# Reshaping a nanobody against a Rhizobium monooxygenase

Our target is a putative quinol monooxygenase from Rhizobium, possibly just one domain of it: MVRLKIHPGKLDEFKRIAADSIRVAREKDTGTIRYDIFLNDNETEAVVYEEFANPAARLEHLANLDGNVAGMLAIVDMQAVVSF

Our starting binder is this nanobody: QVQLQESGGGLVAAGGSLRLSCAASGNTFSLDIMGWYRQAPGKERELVASILVGGSALYADSVKGRFTISRDNAKNTVYLAMASLKPEDTAVYYCAAGSLDRITSPSSWDDAYDYWGQGTQVTVSS

This is the structural model for those sequences.
């Protein structure tokens, strides 16, 4: 689970990247079990729920997203990451 | 564990070119970001370039347009092609690798890099 704080004025860009990222994961990932993105009520923060079959599946996922990862990192602050 | 081995450093005249290589070995499945840092005498270590496992790259302003980072995921190797070298590029260059899951600071990717090479010297003469 990853928590993101969206930079002021970047909500529309965040939504576009998030929607495209979910589509890319669905179409290209082979080992992703879960990839869901939820906004809080005032749309200032998001939580990403992700689950992968193994570490290689996570690497595949990040490679498939590529530019979307870079684009997201430019418009959010990442907070505490909880891995299981 | 991951080990990083740099190569390709040396002495070059201003305006010249060098290509650095860094091979990662060991348990490399967690390496979703790799990069190059440099440290000149009397200065703090600074980011030169970073590259994500999918190929997207970030560059320090001082090297944009002159340096190109790339990676070969099959070989777990990252490269830094340096062109139009200047004396101020003189530094020890360090390969770094890690995971985006390790970032704890909103403004810094430095936390992502768990693994570091021993460094390779690049010297650019006037």
């Amino acid at each position: 689970m990853v928590r993101l704080k969206i930079h002021p004025g970047k909500l529309d860009e965040f939504k576009r990247i998030a929607a495209d990222s979910i589509r890319v994961a669905r179409e290209k990932d082979t080992g992703t079990i879960r990839y869901d993105i939820f906004l809080n009520d005032n749309e200032t923060e998001a939580v990403v729920y992700e689950e992968f079959a193994n570490p290689a599946a996570r690497l595949e996922h990040l490679a498939n997203l590529d530019g979307n990862v870079a684009g997201m990192l430019a418009i959010v602050d990442m907070q505490a990451v909880v891995s299981f | 564990q991951v080990q990083l081995q740099e190569s390709g450093g040396g002495l070059v005249a201003a305006g010249g070119s060098l290509r650095l290589s860094c091979a990662a070995s060991g348990n490399t499945f967690s390496l979703d970001i790799m990069g190059w840092y440099r440290q000149a005498p009397g200065k703090e270590r600074e980011l030169v370039a970073s590259i994500l496992v999918g190929g997207s790259a970030l560059y320090a302003d001082s090297v944009k347009g002159r340096f190109t980072i790339s990676r070969d995921n099959a070989k777990n190797t990252v490269y830094l092609a340096m062109a139009s070298l200047k004396p101020e590029d003189t530094a020890v260059y360090y390969c770094a690798a890690g995971s985006l899951d390790r970032i704890t600071s909103p403004s810094s990717w430095d936390d992502a890099y768990d693994y570091w090479g021993q460094g390779t010297q690049v010297t650019v003469s006037s």

The site is a largely helical surface, where the target's Leu59, Leu62, Val69 and Leu73 offer a greasy patch, with charged Glu50, Arg58 and Asp66 nearby. The nanobody reaches it with all three binding loops, CDR1 to CDR3. We number residues sequentially along each chain, without an antibody scheme.

Every structure and every change in binding here is computed, not measured. Each mutant is built on the best design so far, the baseline, and compared with it.

## 1. Ser56 to Ile, Asp101 to Ser

We begin with two polar binder residues. Ser56, in CDR2, hydrogen-bonds to the target's Asp66. Asp101, in CDR3, forms a salt bridge with the target's Arg58, touches Val81 and sits near the like-charged Glu50.

Relative to the baseline, the pair makes the predicted interaction weaker, and no reliable pose emerges. Losing either the hydroxyl or the charge could be responsible.

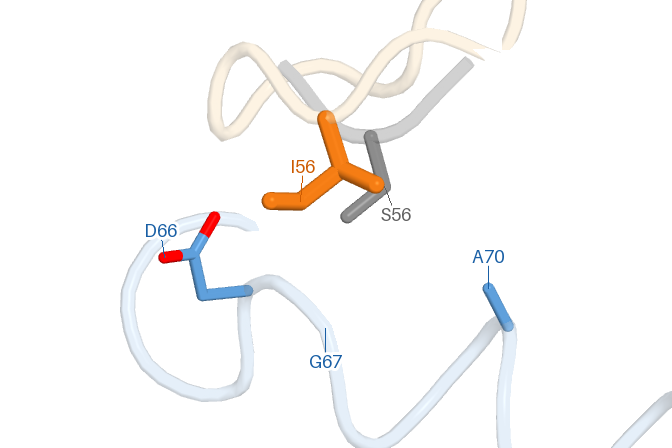
Ser56 to Ile near the target's Asp66, Gly67 and Ala70, with the old side chain gray, the new one orange and target residues blue. Each close-up shows one of several predicted models, with close polar atoms joined by dashes; the text goes by what most predictions agree on, which may be fewer bonds.

## 2. Leu31 to Glu, Leu52 to Ile

The binder's Leu31, in CDR1, only grazes the target's Leu59, while Leu52, in CDR2, rests on Val69 and Ala70.

Together the swaps destabilize the modelled complex, leaving its arrangement uncertain. One brings a charge toward a greasy surface and the other reshapes a packing residue; this mutant cannot separate them.

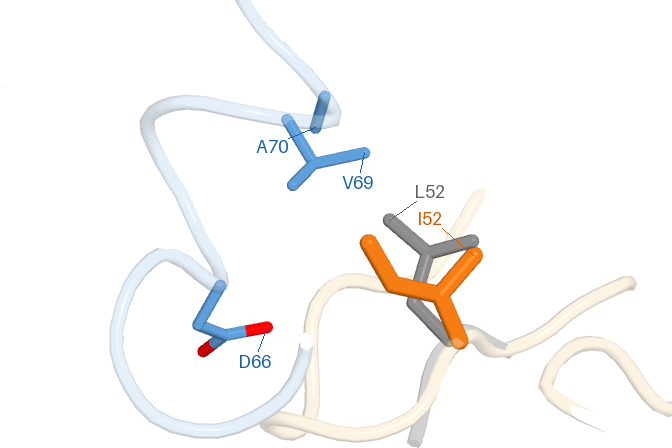
Leu52 to Ile, overlaid on the baseline pose beside the target's Asp66, Val69 and Ala70.

## 3. Leu100 to Lys

Now to CDR3, where the binder's Leu100 lies against the target's Leu73.

Here lysine lowers predicted binding, and we get no trustworthy placement. A long, charged side chain is probably costly to bury among hydrophobic residues, particularly near the target's positive Arg58.

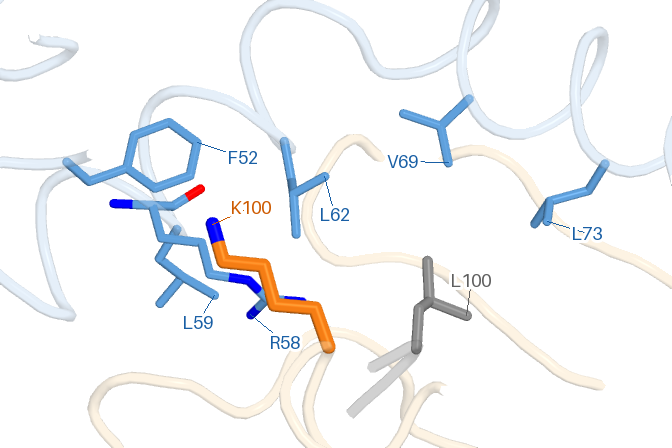
Leu100 to Lys, overlaid on the baseline pose among the target's Arg58, Leu62, Val69 and Leu73.

## 4. Leu52 to Ser

This swap puts a small polar residue where the binder's Leu52 covers the target's Val69 and Ala70.

The model suggests that serine leaves affinity lower than before, without a dependable pose. It likely lacks the reach and hydrophobic surface to stand in for leucine.

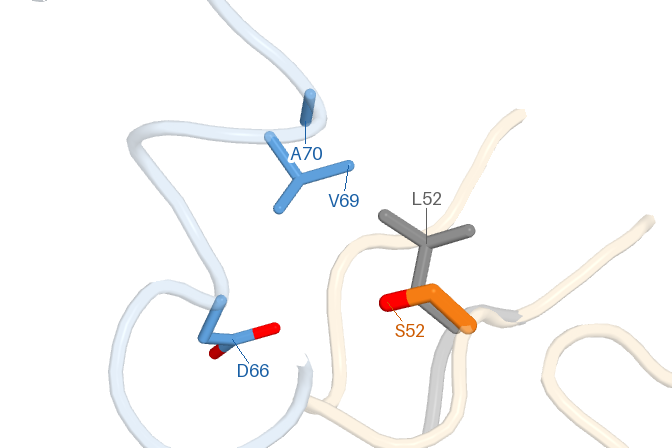
Leu52 to Ser, overlaid on the baseline pose near the target's Asp66, Val69 and Ala70.

## 5. Ile103 to Leu

The binder's Ile103, in CDR3, has no consistent contact with the target.

With leucine, predicted engagement persists about unchanged. Leu103 reaches the target's Met78 and the binder's Phe29 picks up Pro55, but the binder's Val53 lets go of Leu59. Those changes may roughly cancel, and we keep the baseline.

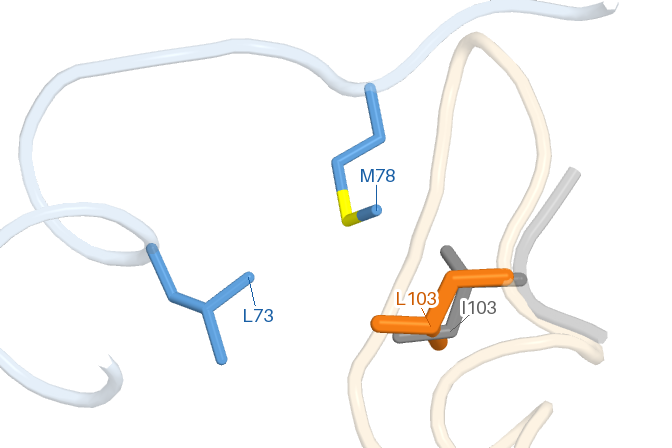
Ile103 to Leu, with the target's Leu73 and Met78.

## 6. Asp32 to Phe

In CDR1, the binder's Asp32 makes a salt bridge to the target's Arg58 and leans on Leu62.

Compared with the baseline, phenylalanine makes the predicted interaction weaker, and the docking becomes unsure. A ring cannot replace that charge pairing, and its bulk may add to the problem.

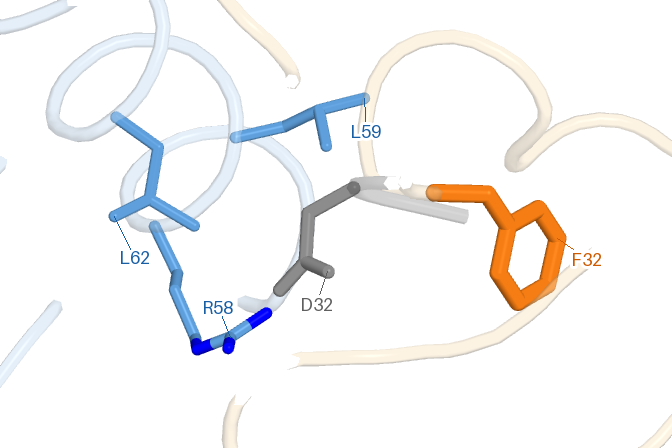
Asp32 to Phe, overlaid on the baseline pose by the target's Arg58, Leu59 and Leu62.

## 7. Ser99 to Asn

The binder's Ser99, in CDR3, also meets the target's Arg58, through a hydrogen bond.

This swap leaves the modelled complex about as stable as before. Asn99 makes the hydrogen bond too, so either small polar residue seems to serve. Serine stays.

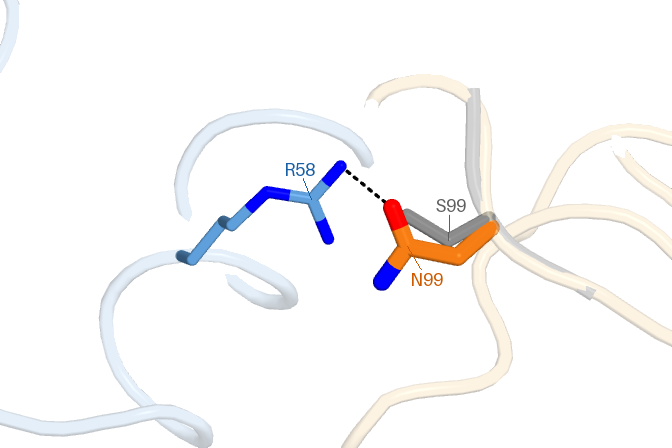
Ser99 to Asn, with the target's Arg58.

## 8. Phe29 to Met, Ser56 to Arg

The binder's Phe29, in CDR1, sits against the target's Ala56, and Ser56 holds Asp66.

Here the two swaps lower predicted binding and give no convincing pose. You might expect arginine to pair with Asp66, but it may be too long for a spot that serine fits closely. The methionine could also be at fault.

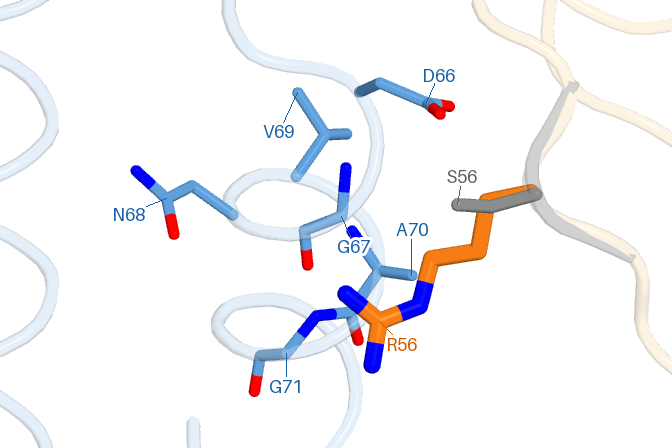
Ser56 to Arg, overlaid on the baseline pose along the target's Asp66 through Gly71.

## 9. Ser56 to Asp

Now the binder's Ser56, which bonds to the target's Asp66 through both backbone and side chain, changes alone.

The model suggests that aspartate leaves affinity lower than before, with the binder's position unresolved. The likely reason is that a hydrogen-bond donor gives way to a negative charge facing another negative charge.

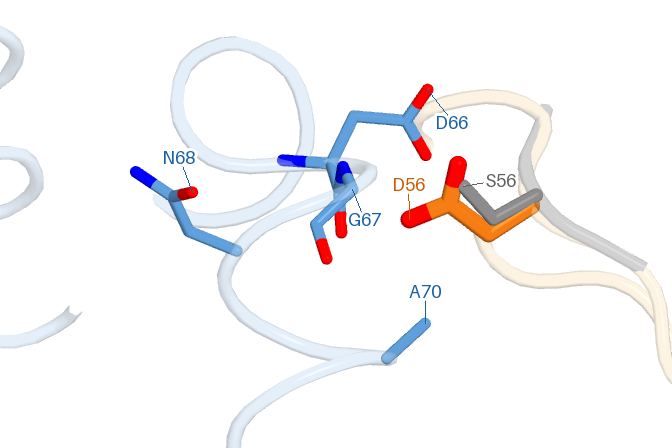
Ser56 to Asp, overlaid on the baseline pose near the target's Asp66, Gly67, Asn68 and Ala70.

## 10. Leu52 to Ile

We revisit a swap from mutant 2, this time alone, at the binder's contact with the target's Val69 and Ala70.

Predicted engagement wanes, and again no pose is reliable. So isoleucine is enough to do harm without Glu31. Being hydrophobic evidently does not suffice; branching closer to the backbone probably spoils the fit.

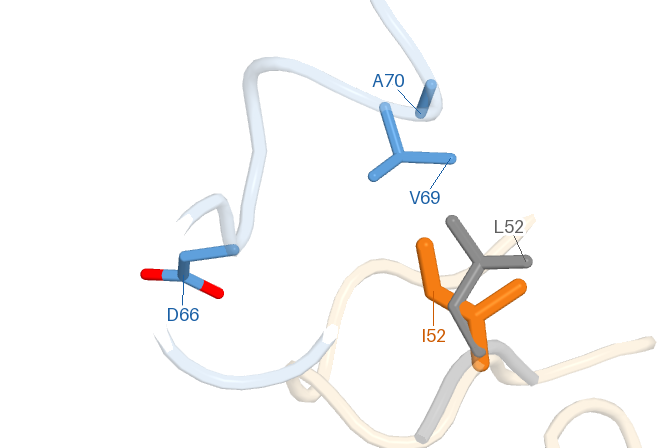
Leu52 to Ile, with the target's Asp66, Val69 and Ala70.

## 11. Gly54 to Asn

The binder's Gly54, in CDR2, just brushes the target's Ala63 and Asp66.

Against the baseline, asparagine makes the predicted interaction weaker, and the geometry is left in doubt. There may be no room for a side chain, or the loop may need glycine's backbone freedom.

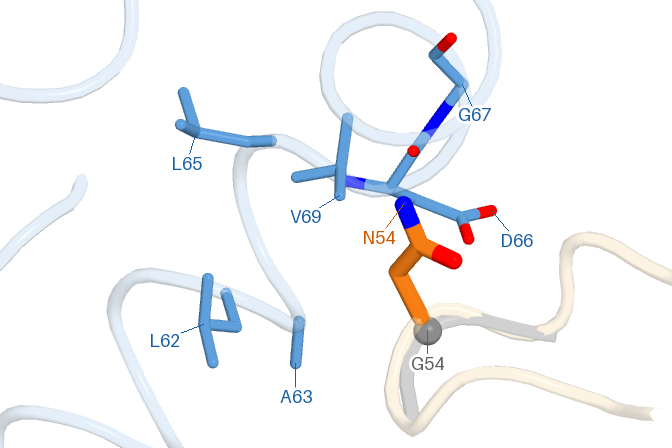
Gly54 to Asn, overlaid on the baseline pose near the target's Leu62, Ala63, Asp66 and Val69.

## 12. Gly54 to Ala

Alanine adds only a methyl group where the binder's Gly54 skims the target's Ala63 and Asp66.

The swap destabilizes the predicted complex, with no secure pose. Since two chemically different replacements both suffer, glycine itself seems to matter, despite its faint contacts.

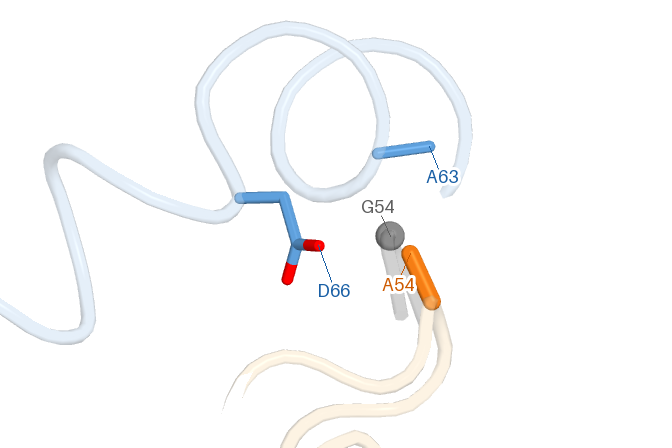
Gly54 to Ala, with the target's Ala63 and Asp66.

## 13. Leu52 to Tyr, Gly54 to Tyr

Two rings now enter CDR2, replacing the leucine on the target's Val69 and Ala70 and the glycine by Ala63 and Asp66.

Here the tyrosines lower computed binding, and the model cannot settle on a placement. Crowding is plausible, though we cannot assign it to either ring. Our baseline is still the starting nanobody.

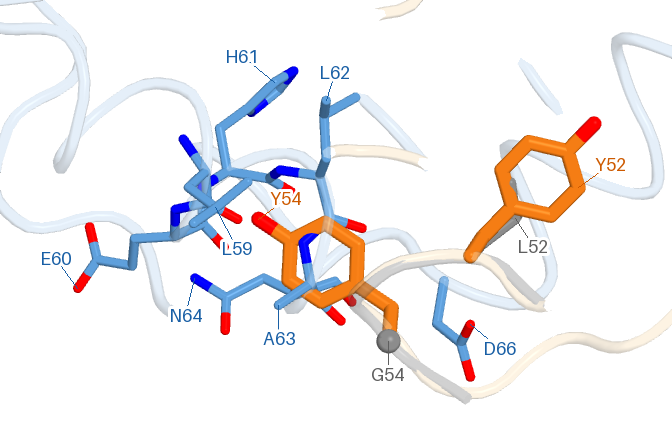
Leu52 to Tyr and Gly54 to Tyr, overlaid on the baseline pose along the target's Leu59 through Asn64 and Asp66.

## 14. Leu100 to Val

Back in CDR3, we shorten the binder residue that lies on the target's Leu73.

The model suggests that valine leaves affinity far higher than before, and this becomes the baseline. The pose shifts, and Val100 now packs against the target's Val69. The binder's Ile103 takes up Leu73, its Thr104 forms a backbone-to-backbone hydrogen bond with Met78, and its Phe29 gains Pro55, while its Leu52 releases Ala70.

A compact hydrophobic residue probably lets CDR3 seat itself better. Notice how much of the change happens away from the swap.

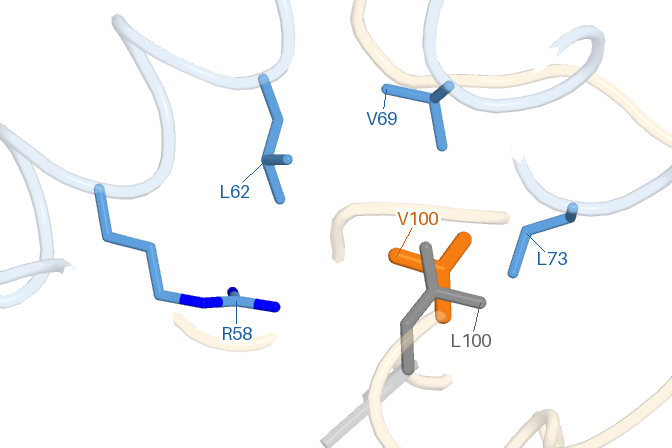
Leu100 to Val, among the target's Arg58, Leu62, Val69 and Leu73.

## 15. Leu31 to Ile

On this new baseline, the binder's Leu31 still makes only glancing contact with the target's Leu59.

With isoleucine, predicted engagement intensifies, and we carry the swap forward. Ile31 is just as peripheral, but the binder's Phe29 takes over packing on Leu59 from Val53. The contacts do not really explain the gain; a subtle adjustment of CDR1 is one possibility.

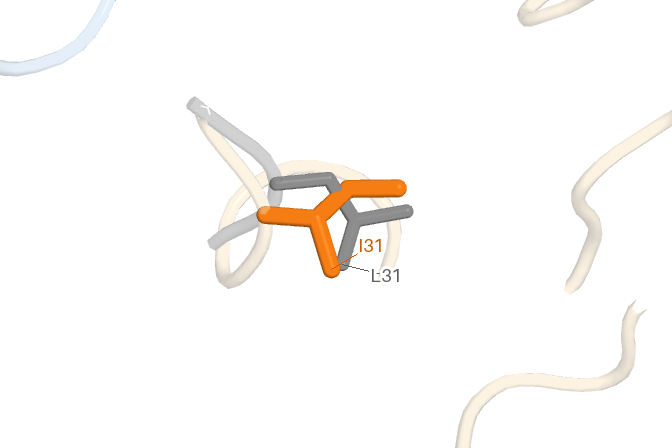
Leu31 to Ile, with no target residue close enough to be drawn.

## 16. Ser56 to Thr, Asp101 to Tyr

In the current pose, the binder's Ser56 hydrogen-bonds to the target's Asp66 and the backbone of Gly67, and Asp101 pairs with Arg58.

Relative to the baseline, these swaps make the predicted interaction stronger, and both are kept. Thr56 preserves serine's hydrogen bonds and adds packing on Gly67. Tyr101 gives up the salt bridge, lying against Arg58 and hydrogen-bonding to the target's Glu50. Arg58 also loses its hydrogen bond with the binder's Ser99 and gains one with the backbone of Phe29.

Threonine keeps the hydroxyl that Ile, Arg and Asp lacked, and tyrosine turns an acidic neighbor into a partner. Either could help, and we cannot divide the credit.

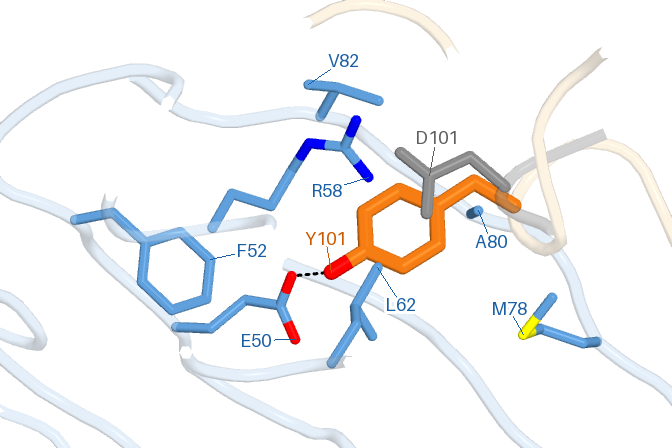
Asp101 to Tyr, among target residues including Glu50, Phe52, Arg58 and Met78.

## 17. Phe29 to Leu

The binder's Phe29 now covers the target's Pro55, Ala56 and Leu59, with its backbone bonded to Arg58.

Leucine leaves the predicted stability of the complex essentially unchanged. It retains all those contacts, suggesting that the ring is dispensable. The baseline keeps phenylalanine.

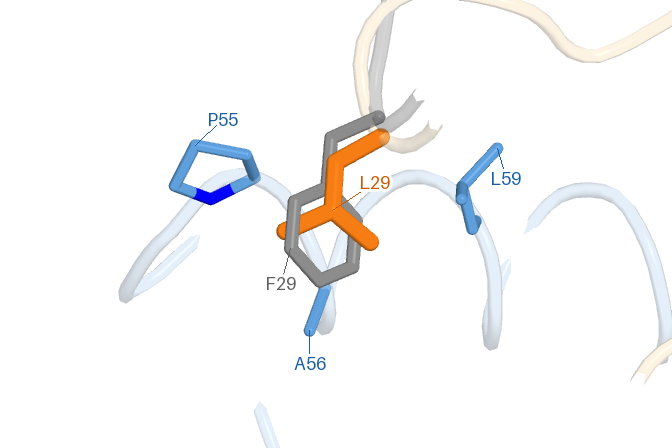
Phe29 to Leu, with the target's Pro55, Ala56 and Leu59.

## What this target wants

The best design is mutant 16, carrying Leu31 to Ile, Ser56 to Thr, Leu100 to Val and Asp101 to Tyr. It is predicted to bind far better than the start, with a confidently modelled interface.

Here is its sequence: QVQLQESGGGLVAAGGSLRLSCAASGNTFSIDIMGWYRQAPGKERELVASILVGGTALYADSVKGRFTISRDNAKNTVYLAMASLKPEDTAVYYCAAGSVYRITSPSSWDDAYDYWGQGTQVTVSS

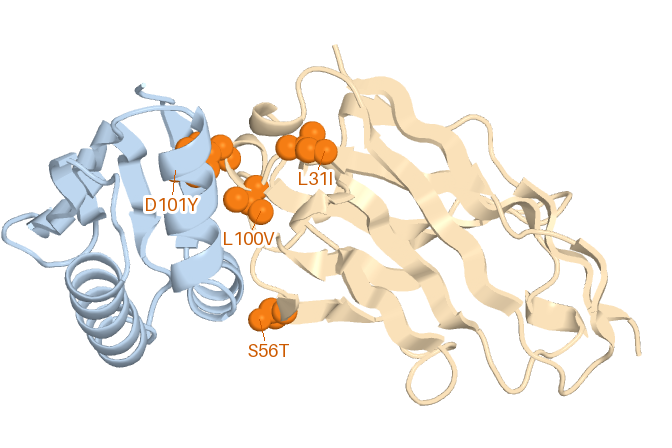
The final complex, with the target pale blue, the binder pale orange and side chains that differ from the start as orange spheres.

The predictions favor well-fitted hydrophobic cover for the target's Val69 and Leu73. On the binder, that means Leu52 and a compact Val100, supported by Ile103 and Trp109, with Thr104 bonding to the target's Met78 backbone. In CDR1 they favor Ile31 and accept Phe or Leu at 29.

For the target's charges, they favor Asp32 opposite Arg58 and a small hydroxyl-bearing residue at 56 opposite Asp66. Tyr101, bridging Arg58 and Glu50, is favored in company with Thr56.

They argue against lysine at 100, phenylalanine at 32, an acid at 56, and trading Leu52 for serine or even isoleucine. And they favor leaving Gly54 alone, because even a methyl group there is predicted to cost binding.